# Substitutions in a minibinder against holo-[acyl-carrier-protein] synthase

The target was holo-[acyl-carrier-protein] synthase from Hydrogenovibrio crunogenus.

Target sequence: MIVGIGTDLVEIARIAALMTKRNEVFAKRILAQQELERFKQHGQPEKFLAKRWAAKEAISKALGTGFTQGVCFTDMIIGHTDQGQPLIELTGKTAEIAQQLGIENWSISISDEAHYAVAFVIAESRS

Starting minibinder sequence: QNYTLQELLRIYAKADDDDNDKALKAARKTMEELQKYQKKQNKIMRKVIKDGDDSEKTYEKADKYDEKIDKLEEKFMKHMRKYLKKALAQ

Backbone model:
Amino acid sequence: MIVGIGTDLVEIARIAALMTKRNEVFAKRILAQQELERFKQHGQPEKFLAKRWAAKEAISKALGTGFTQGVCFTDMIIGHTDQGQPLIELTGKTAEIAQQLGIENWSISISDEAHYAVAFVIAESRS
Amino acid sequence: QNYTLQELLRIYAKADDDDNDKALKAARKTMEELQKYQKKQNKIMRKVIKDGDDSEKTYEKADKYDEKIDKLEEKFMKHMRKYLKKALAQ
Repeated sequence: MIVGIGTDLVEIARIAALMTKRNEVFAKRILAQQELERFKQHGQPEKFLAKRWAAKEAISKALGTGFTQGVCFTDMIIGHTDQGQPLIELTGKTAEIAQQLGIENWSISISDEAHYAVAFVIAESRS
Repeated sequence: QNYTLQELLRIYAKADDDDNDKALKAARKTMEELQKYQKKQNKIMRKVIKDGDDSEKTYEKADKYDEKIDKLEEKFMKHMRKYLKKALAQ
């Protein structure tokens, strides 16, 4: 059963502008520790961050909470399958809230173009 | 044993709510305060990214919240490392 859905669209140029001003500090507020290593090695860091911003905003919308009740960016880890498909792992208070909502499965799709990144997230429970 | 913040967050999430360890209680209090400042920082980031706010005042707030968050993360890790040190000293 679908518990929630979320989508978010972000202008990559706004991520790039913020990175120019605050670079590593900004990344630390969006990325989990595990993601920071990949960020430092990524050839297009503004696209990397824009995709994760959109993904994590979409997760918060699928939870129905936004970034309230202790839900935060750094609790959310966007991983990938061997085929390169994105995966969601939650930790901390954010994971606790997802469990309280009965969420047992997450689905995510992320796309980007020259100017925008978009993410779409579905949260599901068992029937 | 130098656990990372991510490792400590996973252990913290699995800790028994009824555990009355003093260091764990301090970690819980620190986590509540950390979450307040994370929420404030998220709001600032949204002003910049969604609203296009590029004012110096907004960046000054962001810097202030970053500093507070860094200190609170360090404090949380200290409390959790103390909690785990007791658990391993059996």

All structures were computer models, and their effects on binding were predicted rather than measured.

Mutant 1. Substituting I49N, Y59H and D70Q into the starting design, the first incumbent, made the modelled interaction much weaker. Ile49, on the binder's second helix, had rested against target Ile15, Leu18, Phe26 and Trp53. On the third helix, Tyr59 had lain against target Leu18, Lys21 and Arg22, and Asp70 had formed salt bridges with target Lys28 and Arg29. The mutant could not be placed reliably, so its contacts were unknown. A polar amide in a hydrophobic patch and the loss of an acid beside basic residues were both plausible costs.

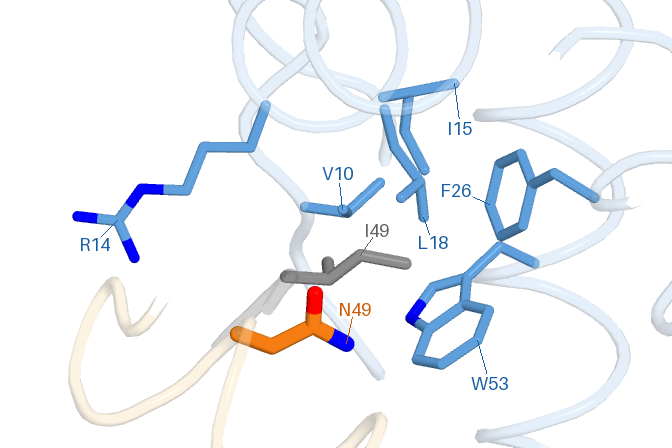
I49N overlaid on the incumbent's pose near target Ile15, Leu18, Phe26 and Trp53, with the old side chain gray, the new one orange and target residues blue. These views use one predicted model apiece and draw its polar contacts as dashes; some don't hold up in repeat predictions, and the text doesn't count them.

Mutant 2. With Q6F, Q35L and I49L, the modelled interaction weakened sharply. Gln6, on the binder's first helix, had only grazed the target around Gln33 and Gln34, while Gln35, on the second, had met target Gly70 and Lys93. No dependable binding mode emerged. Leucine kept position 49 hydrophobic but branches farther from the backbone than isoleucine, so shape may have mattered, although either glutamine substitution could also have been responsible.

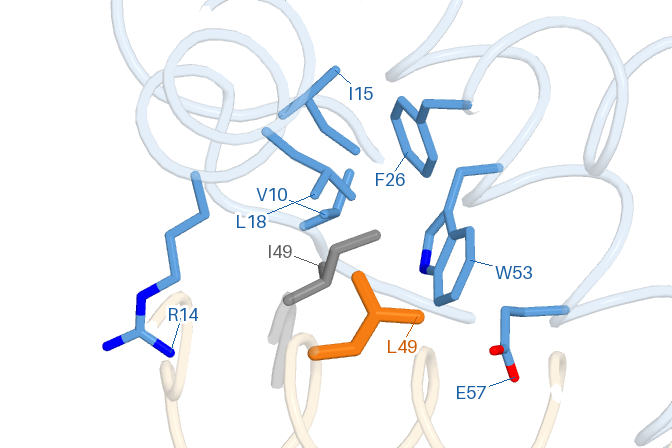
I49L overlaid on the incumbent's pose near target Ile15, Leu18, Phe26 and Trp53.

Mutant 3. R46L with D66E gave a weaker modelled interaction. Arg46, on the binder's second helix, had leaned on target Trp53 and paired with target Glu57. Asp66, on the third, had formed salt bridges with target Arg22 and Arg29 and touched Val25. Leucine cannot pair with an acid, and glutamate holds its charge farther out than aspartate, but the mutant's placement was too uncertain to show which mattered.

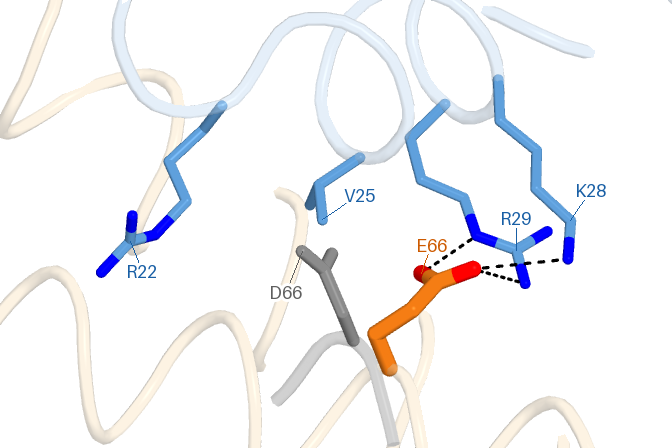
D66E beside target Arg22, Val25, Lys28 and Arg29.

Mutant 4. The pair K50W and D70E also weakened the modelled interaction. Lys50, on the binder's second helix, had made a salt bridge with target Asp8 and a hydrogen bond to the backbone of target Leu9, both in a strand. A bulky, uncharged indole was presumably a poor replacement for that flexible amine, while Glu70 kept the charge of Asp70 but extended its reach. The model did not settle on a position for this binder.

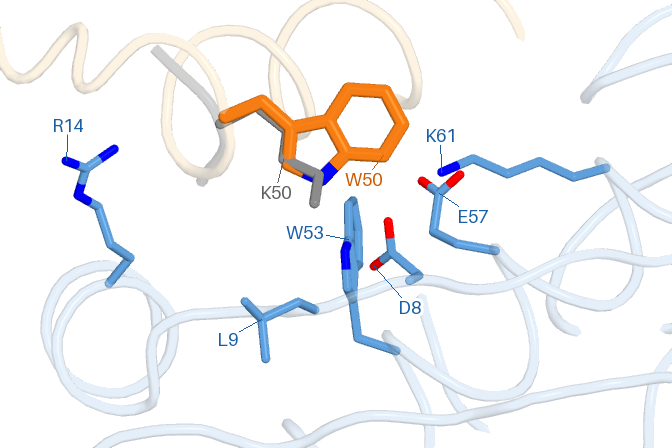
K50W with target Asp8, Leu9, Arg14 and Trp53.

Mutant 5. M45Q and A62R left the modelled interaction far weaker. Met45, on the binder's second helix, had nestled among target Phe26, Arg29, Ile30, Trp53 and Phe73, and Ala62, on the third, had just reached target Arg22. The new contacts could not be established. Glutamine offered a mostly hydrophobic pocket less nonpolar surface, and Arg62 may have been repelled by the target's nearby arginines.

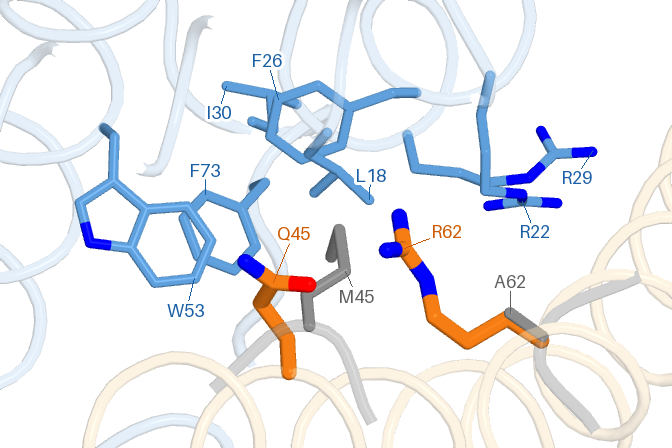
M45Q and A62R overlaid on the incumbent's pose near target Arg22, Phe26, Arg29 and Trp53.

Mutant 6. After R10T, M45D and A62D, the modelled interaction was essentially unchanged. Binder Asp45 lost target Ile30 and Phe73, but kept Phe26 and Trp53, reached Leu18 and formed a salt bridge with Arg29. Binder Asp62 paired with target Arg22 and Arg29. On the first helix, Thr10 gave up the faint contacts of Arg10, and elsewhere Lys50 lost its hydrogen bond to target Leu9. The new charge pairs may have offset the losses, which suggested that this basic part of the target welcomed acids. The starting design remained the incumbent.

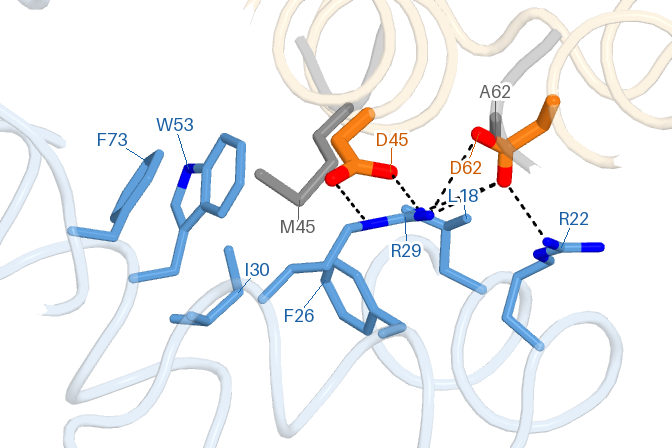
M45D and A62D with target Arg22, Phe26, Arg29 and Trp53.

Mutant 7. Combining I49Q with I69L made the modelled interaction much weaker. Ile69, on the binder's third helix, had lain against target Arg29, and leucine was a conservative replacement. Glutamine at position 49, like asparagine earlier, offered an amide to the target's hydrophobic patch and seemed the likelier cause, though there was no trustworthy pose to check this against.

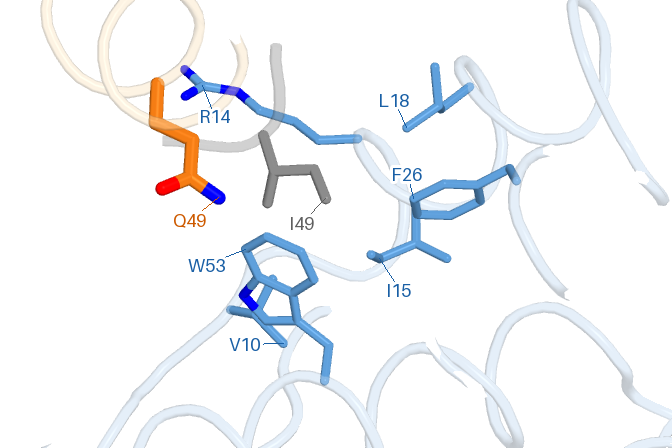
I49Q overlaid on the incumbent's pose near target Ile15, Leu18, Phe26 and Trp53.

Mutant 8. The substitutions R46W, V48I and E73W produced a weaker modelled interaction. Val48, on the binder's second helix, had touched target Leu18, and Glu73, on the third, had been at the fringe of target Arg29. Every replacement was larger, and the tryptophans removed charges that complemented target Glu57 and Arg29. Crowding or lost attraction could have been at work, but the binding mode was unresolved.

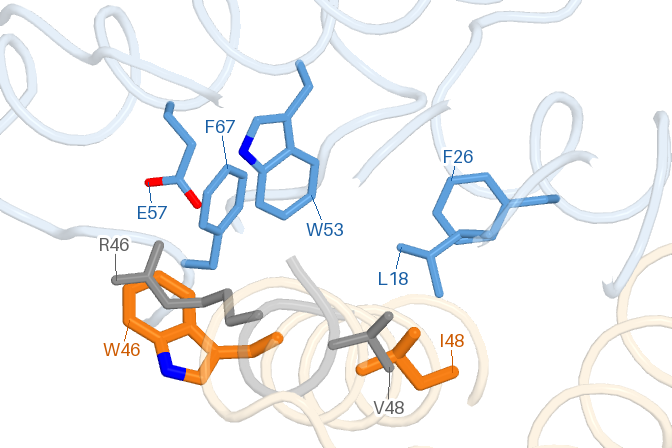
R46W and V48I near target Leu18, Trp53, Glu57 and Phe67.

Mutant 9. When M45H and Y59F were introduced, the modelled interaction weakened. Histidine put a rigid, polar ring where the binder's flexible methionine had fitted among the target's aromatic residues. Phenylalanine kept the ring of binder Tyr59 but dropped its hydroxyl. With the mutant's position in doubt, the two effects could not be separated.

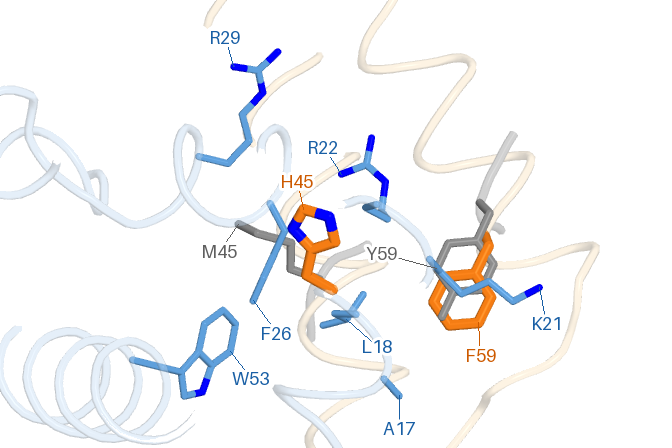
M45H and Y59F near target Leu18, Lys21, Arg22, Phe26 and Trp53.

Mutant 10. N42Y and I49V made the modelled interaction stronger. Asn42, on the binder's second helix, had touched target Phe67 and Phe73. Tyr42 kept these contacts, extended to Trp53 and Glu57, and hydrogen-bonded to Glu57, while binder Arg46 lost its hold on that same pair. Tyrosine plausibly suited the site by bringing a ring for the aromatic residues and a hydroxyl for the acid. The smaller Val49 lost target Leu18 and Phe26 but retained Ile15, Trp53 and the backbone hydrogen bond to Arg14. Neither substitution was tested alone, and both were carried forward in the new incumbent.

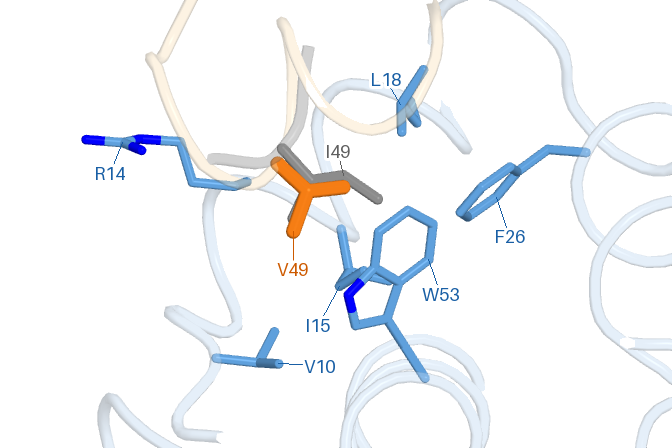
I49V with target Arg14, Ile15, Leu18, Phe26 and Trp53.

Mutant 11. Adding L9N, Q41M and I69L made the modelled interaction much stronger. Position 9, on the binder's first helix, had no lasting target contact before or after. Met41 on the second helix and Leu69 on the third both lay against target Arg29, as their predecessors had. Elsewhere, binder Gln38 gained contact with target Cys72, Val49 reached Leu18, and Glu56 formed a salt bridge with Arg22, while Tyr59 lost Leu18 and Ala62 lost Arg22. Methionine may have covered the nonpolar stem of Arg29 better than glutamine, but the contacts did not clearly account for so large a gain. This mutant became the incumbent, with all three substitutions.

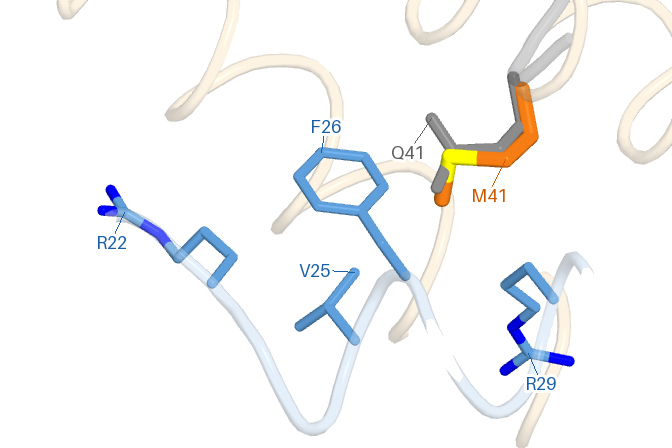
Q41M near target Arg22, Val25, Phe26 and Arg29.

Mutant 12. With Q35A and D66S, the modelled interaction became weaker. Binder Ala35 retained only a trace of the contact with target Gly70. In the incumbent, Asp66 had touched target Val25 and formed salt bridges with Lys28 and Arg29, whereas Ser66 kept only hydrogen bonds to Arg29. The missing charge was a likely cost, and new contacts from the binder's first helix to target Glu89, Thr91 and Gly92 did not make up the difference.

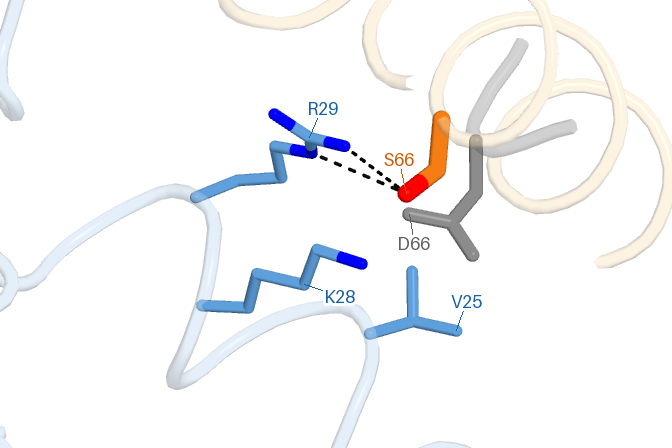
D66S beside target Val25, Lys28 and Arg29.

Mutant 13. Y12P and K39Y made no appreciable difference to the modelled interaction. Position 12, on the binder's first helix, stayed clear of the target, although proline generally strains a helix. On the second helix, Tyr39 settled against target Phe67 and Thr68, loop residues that Lys39 had only brushed. The added contact brought no net benefit, and the incumbent was kept.

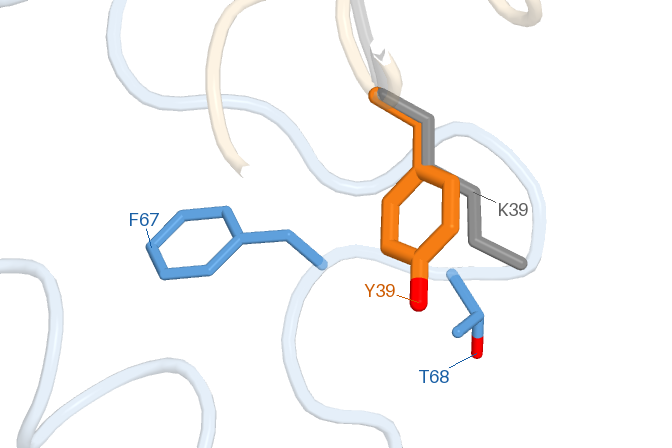
K39Y beside target Phe67 and Thr68.

Mutant 14. The modelled interaction also held roughly level with Q6E, A13M and Q35A. On the binder's first helix, Glu6 kept the hydrogen bond that Gln6 had made to target Gln34 but lost the packing, and Met13 reached target Gly92 and Glu96, where alanine had touched nothing steadily. Ala35 again drew back from target Gly70. Its tolerance here pointed to D66S as the costlier part of mutant 12, unless Met13 was compensating. None of these substitutions was retained.

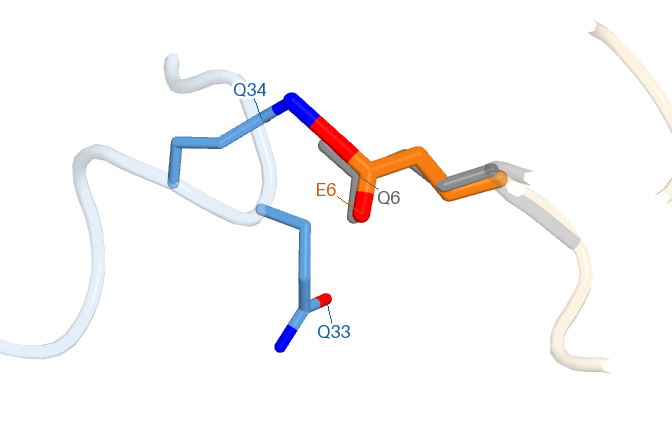
Q6E beside target Gln33 and Gln34.

Mutant 15. V48N and A62L brought a far weaker modelled interaction. Binder Val48 had rested on target Leu18, but Asn48 made only glancing contact with it and Arg14. Ala62 had sat against target Phe26 in the incumbent, and the larger Leu62 lost that contact. Binder Tyr42 also lost target Trp53 and its hydrogen bond to Glu57, which paired with Arg46 again. A polar group at 48, extra bulk at 62, or both may have unseated the neighbouring side chains.

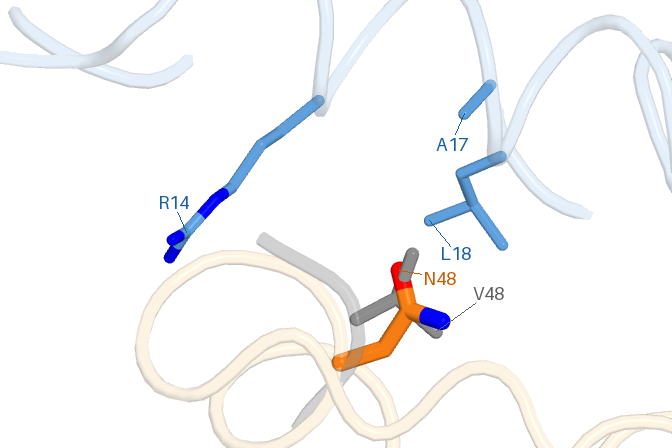
V48N near target Arg14, Ala17 and Leu18.

Mutant 16. Introducing Q35E and Y59D weakened the modelled interaction. Binder Glu35 touched target Gly70 just as glutamine had. Asp59 exchanged the tyrosine's broad contact with target Lys21, Arg22 and Phe26 for a salt bridge with Lys21, and binder Glu56 lost its pairing with Arg22. The ring's coverage was probably worth more than the new charge pair, even on this basic surface.

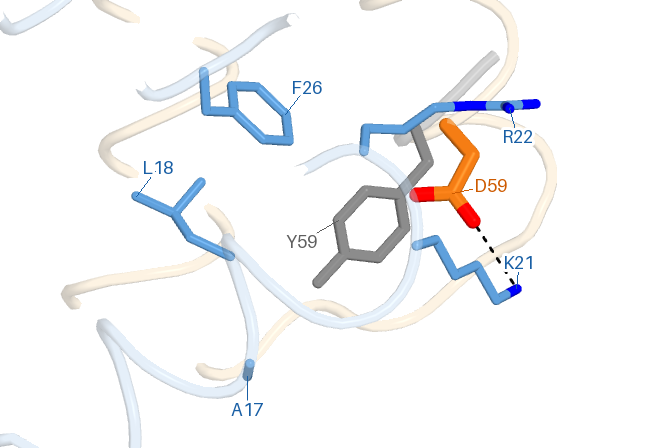
Y59D near target Leu18, Lys21, Arg22 and Phe26.

Mutant 17. M45K, V48Y and D51A together made the modelled interaction much weaker. All lay on the binder's second helix, where Asp51 had been only marginally in touch with target Arg14. Lysine would have brought a positive charge into the pocket beside target Arg29, in contrast to the aspartate tolerated in mutant 6, and Tyr48 may have been too large beside target Leu18. Both explanations were tentative because no credible pose was found.

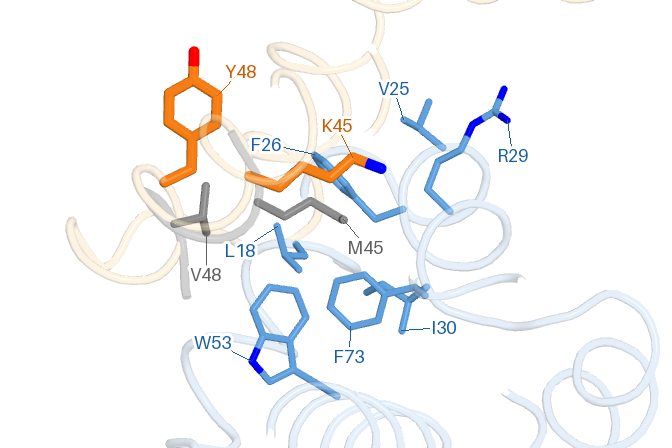
M45K and V48Y overlaid on the incumbent's pose near target Leu18, Phe26, Arg29 and Trp53.

Mutant 18. With M45I, V49L and D66Y, the modelled interaction was far weaker. The binder shifted on the target. Ile45 kept target Phe26 and Trp53 but lost Arg29, Ile30 and Phe73, perhaps because it lacked methionine's reach. Leu49 held the valine's contacts and also pressed against target Arg14. Tyr66 lay against target Val25 and Arg29 without the aspartate's salt bridges, and binder Tyr42 lost target Glu57. Hydrophobic character alone was evidently not enough, though no single substitution could be blamed.

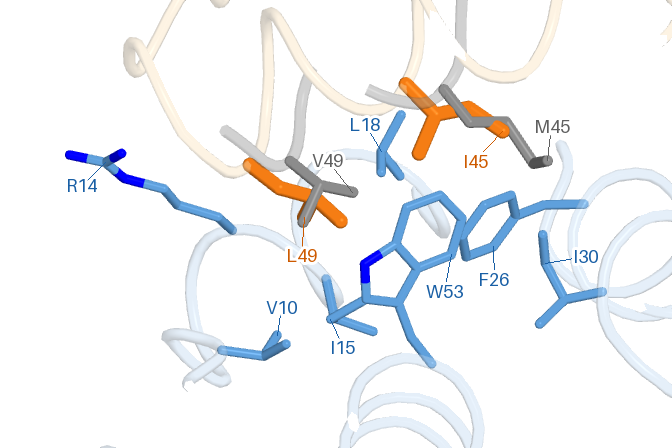
M45I and V49L with target Arg14, Ile15, Leu18, Phe26, Ile30 and Trp53.

The best design overall was mutant 11, which carried L9N, Q41M, N42Y, I49V and I69L. Its modelled interaction was much stronger than that of the starting design, and its interface was predicted with confidence.

Final sequence: QNYTLQELNRIYAKADDDDNDKALKAARKTMEELQKYQKKMYKIMRKVVKDGDDSEKTYEKADKYDEKLDKLEEKFMKHMRKYLKKALAQ

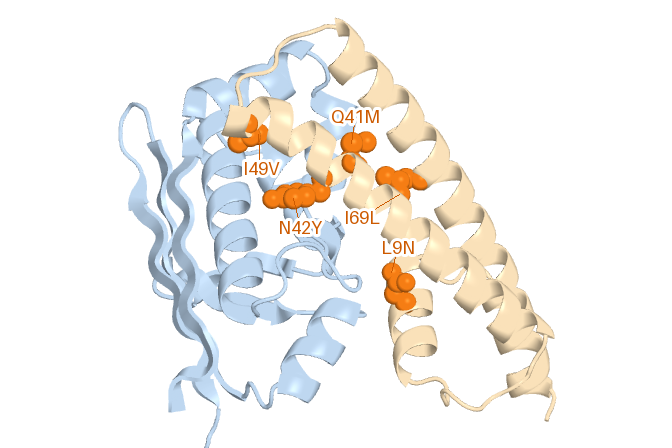
The whole final complex, with the target pale blue, the binder pale orange and the side chains that differ from the start shown as orange spheres.

For this target, the predictions favored a binder whose second helix fitted closely against the hydrophobic surface formed by target Ile15, Leu18, Phe26, Trp53, Phe67 and Phe73. That meant a long, flexible methionine at binder position 45, small branched side chains such as valine at 48 and 49, and a tyrosine at 42 able to hydrogen-bond to target Glu57. Binder Lys50 added polar contacts with target Asp8 and Leu9.

On the third helix, the predictions favored acids at binder positions 56, 63, 66, 70 and 73, facing target Arg22, Lys28 and Arg29, along with tyrosine at 59 and a small residue at 62. Nonpolar Met41 and Leu69 accompanied them against target Arg29. Aspartates at 45 and 62 were tolerated together but brought no gain.

The substitutions to avoid, judging by the predictions, were amides at binder positions 48 and 49, leucine at 49, bulky residues at 48, 50 or 62, positive charge at 45 or 62, and replacement of Asp66 or Tyr59. Every mutant combined substitutions, so these preferences were inferences from groups of changes.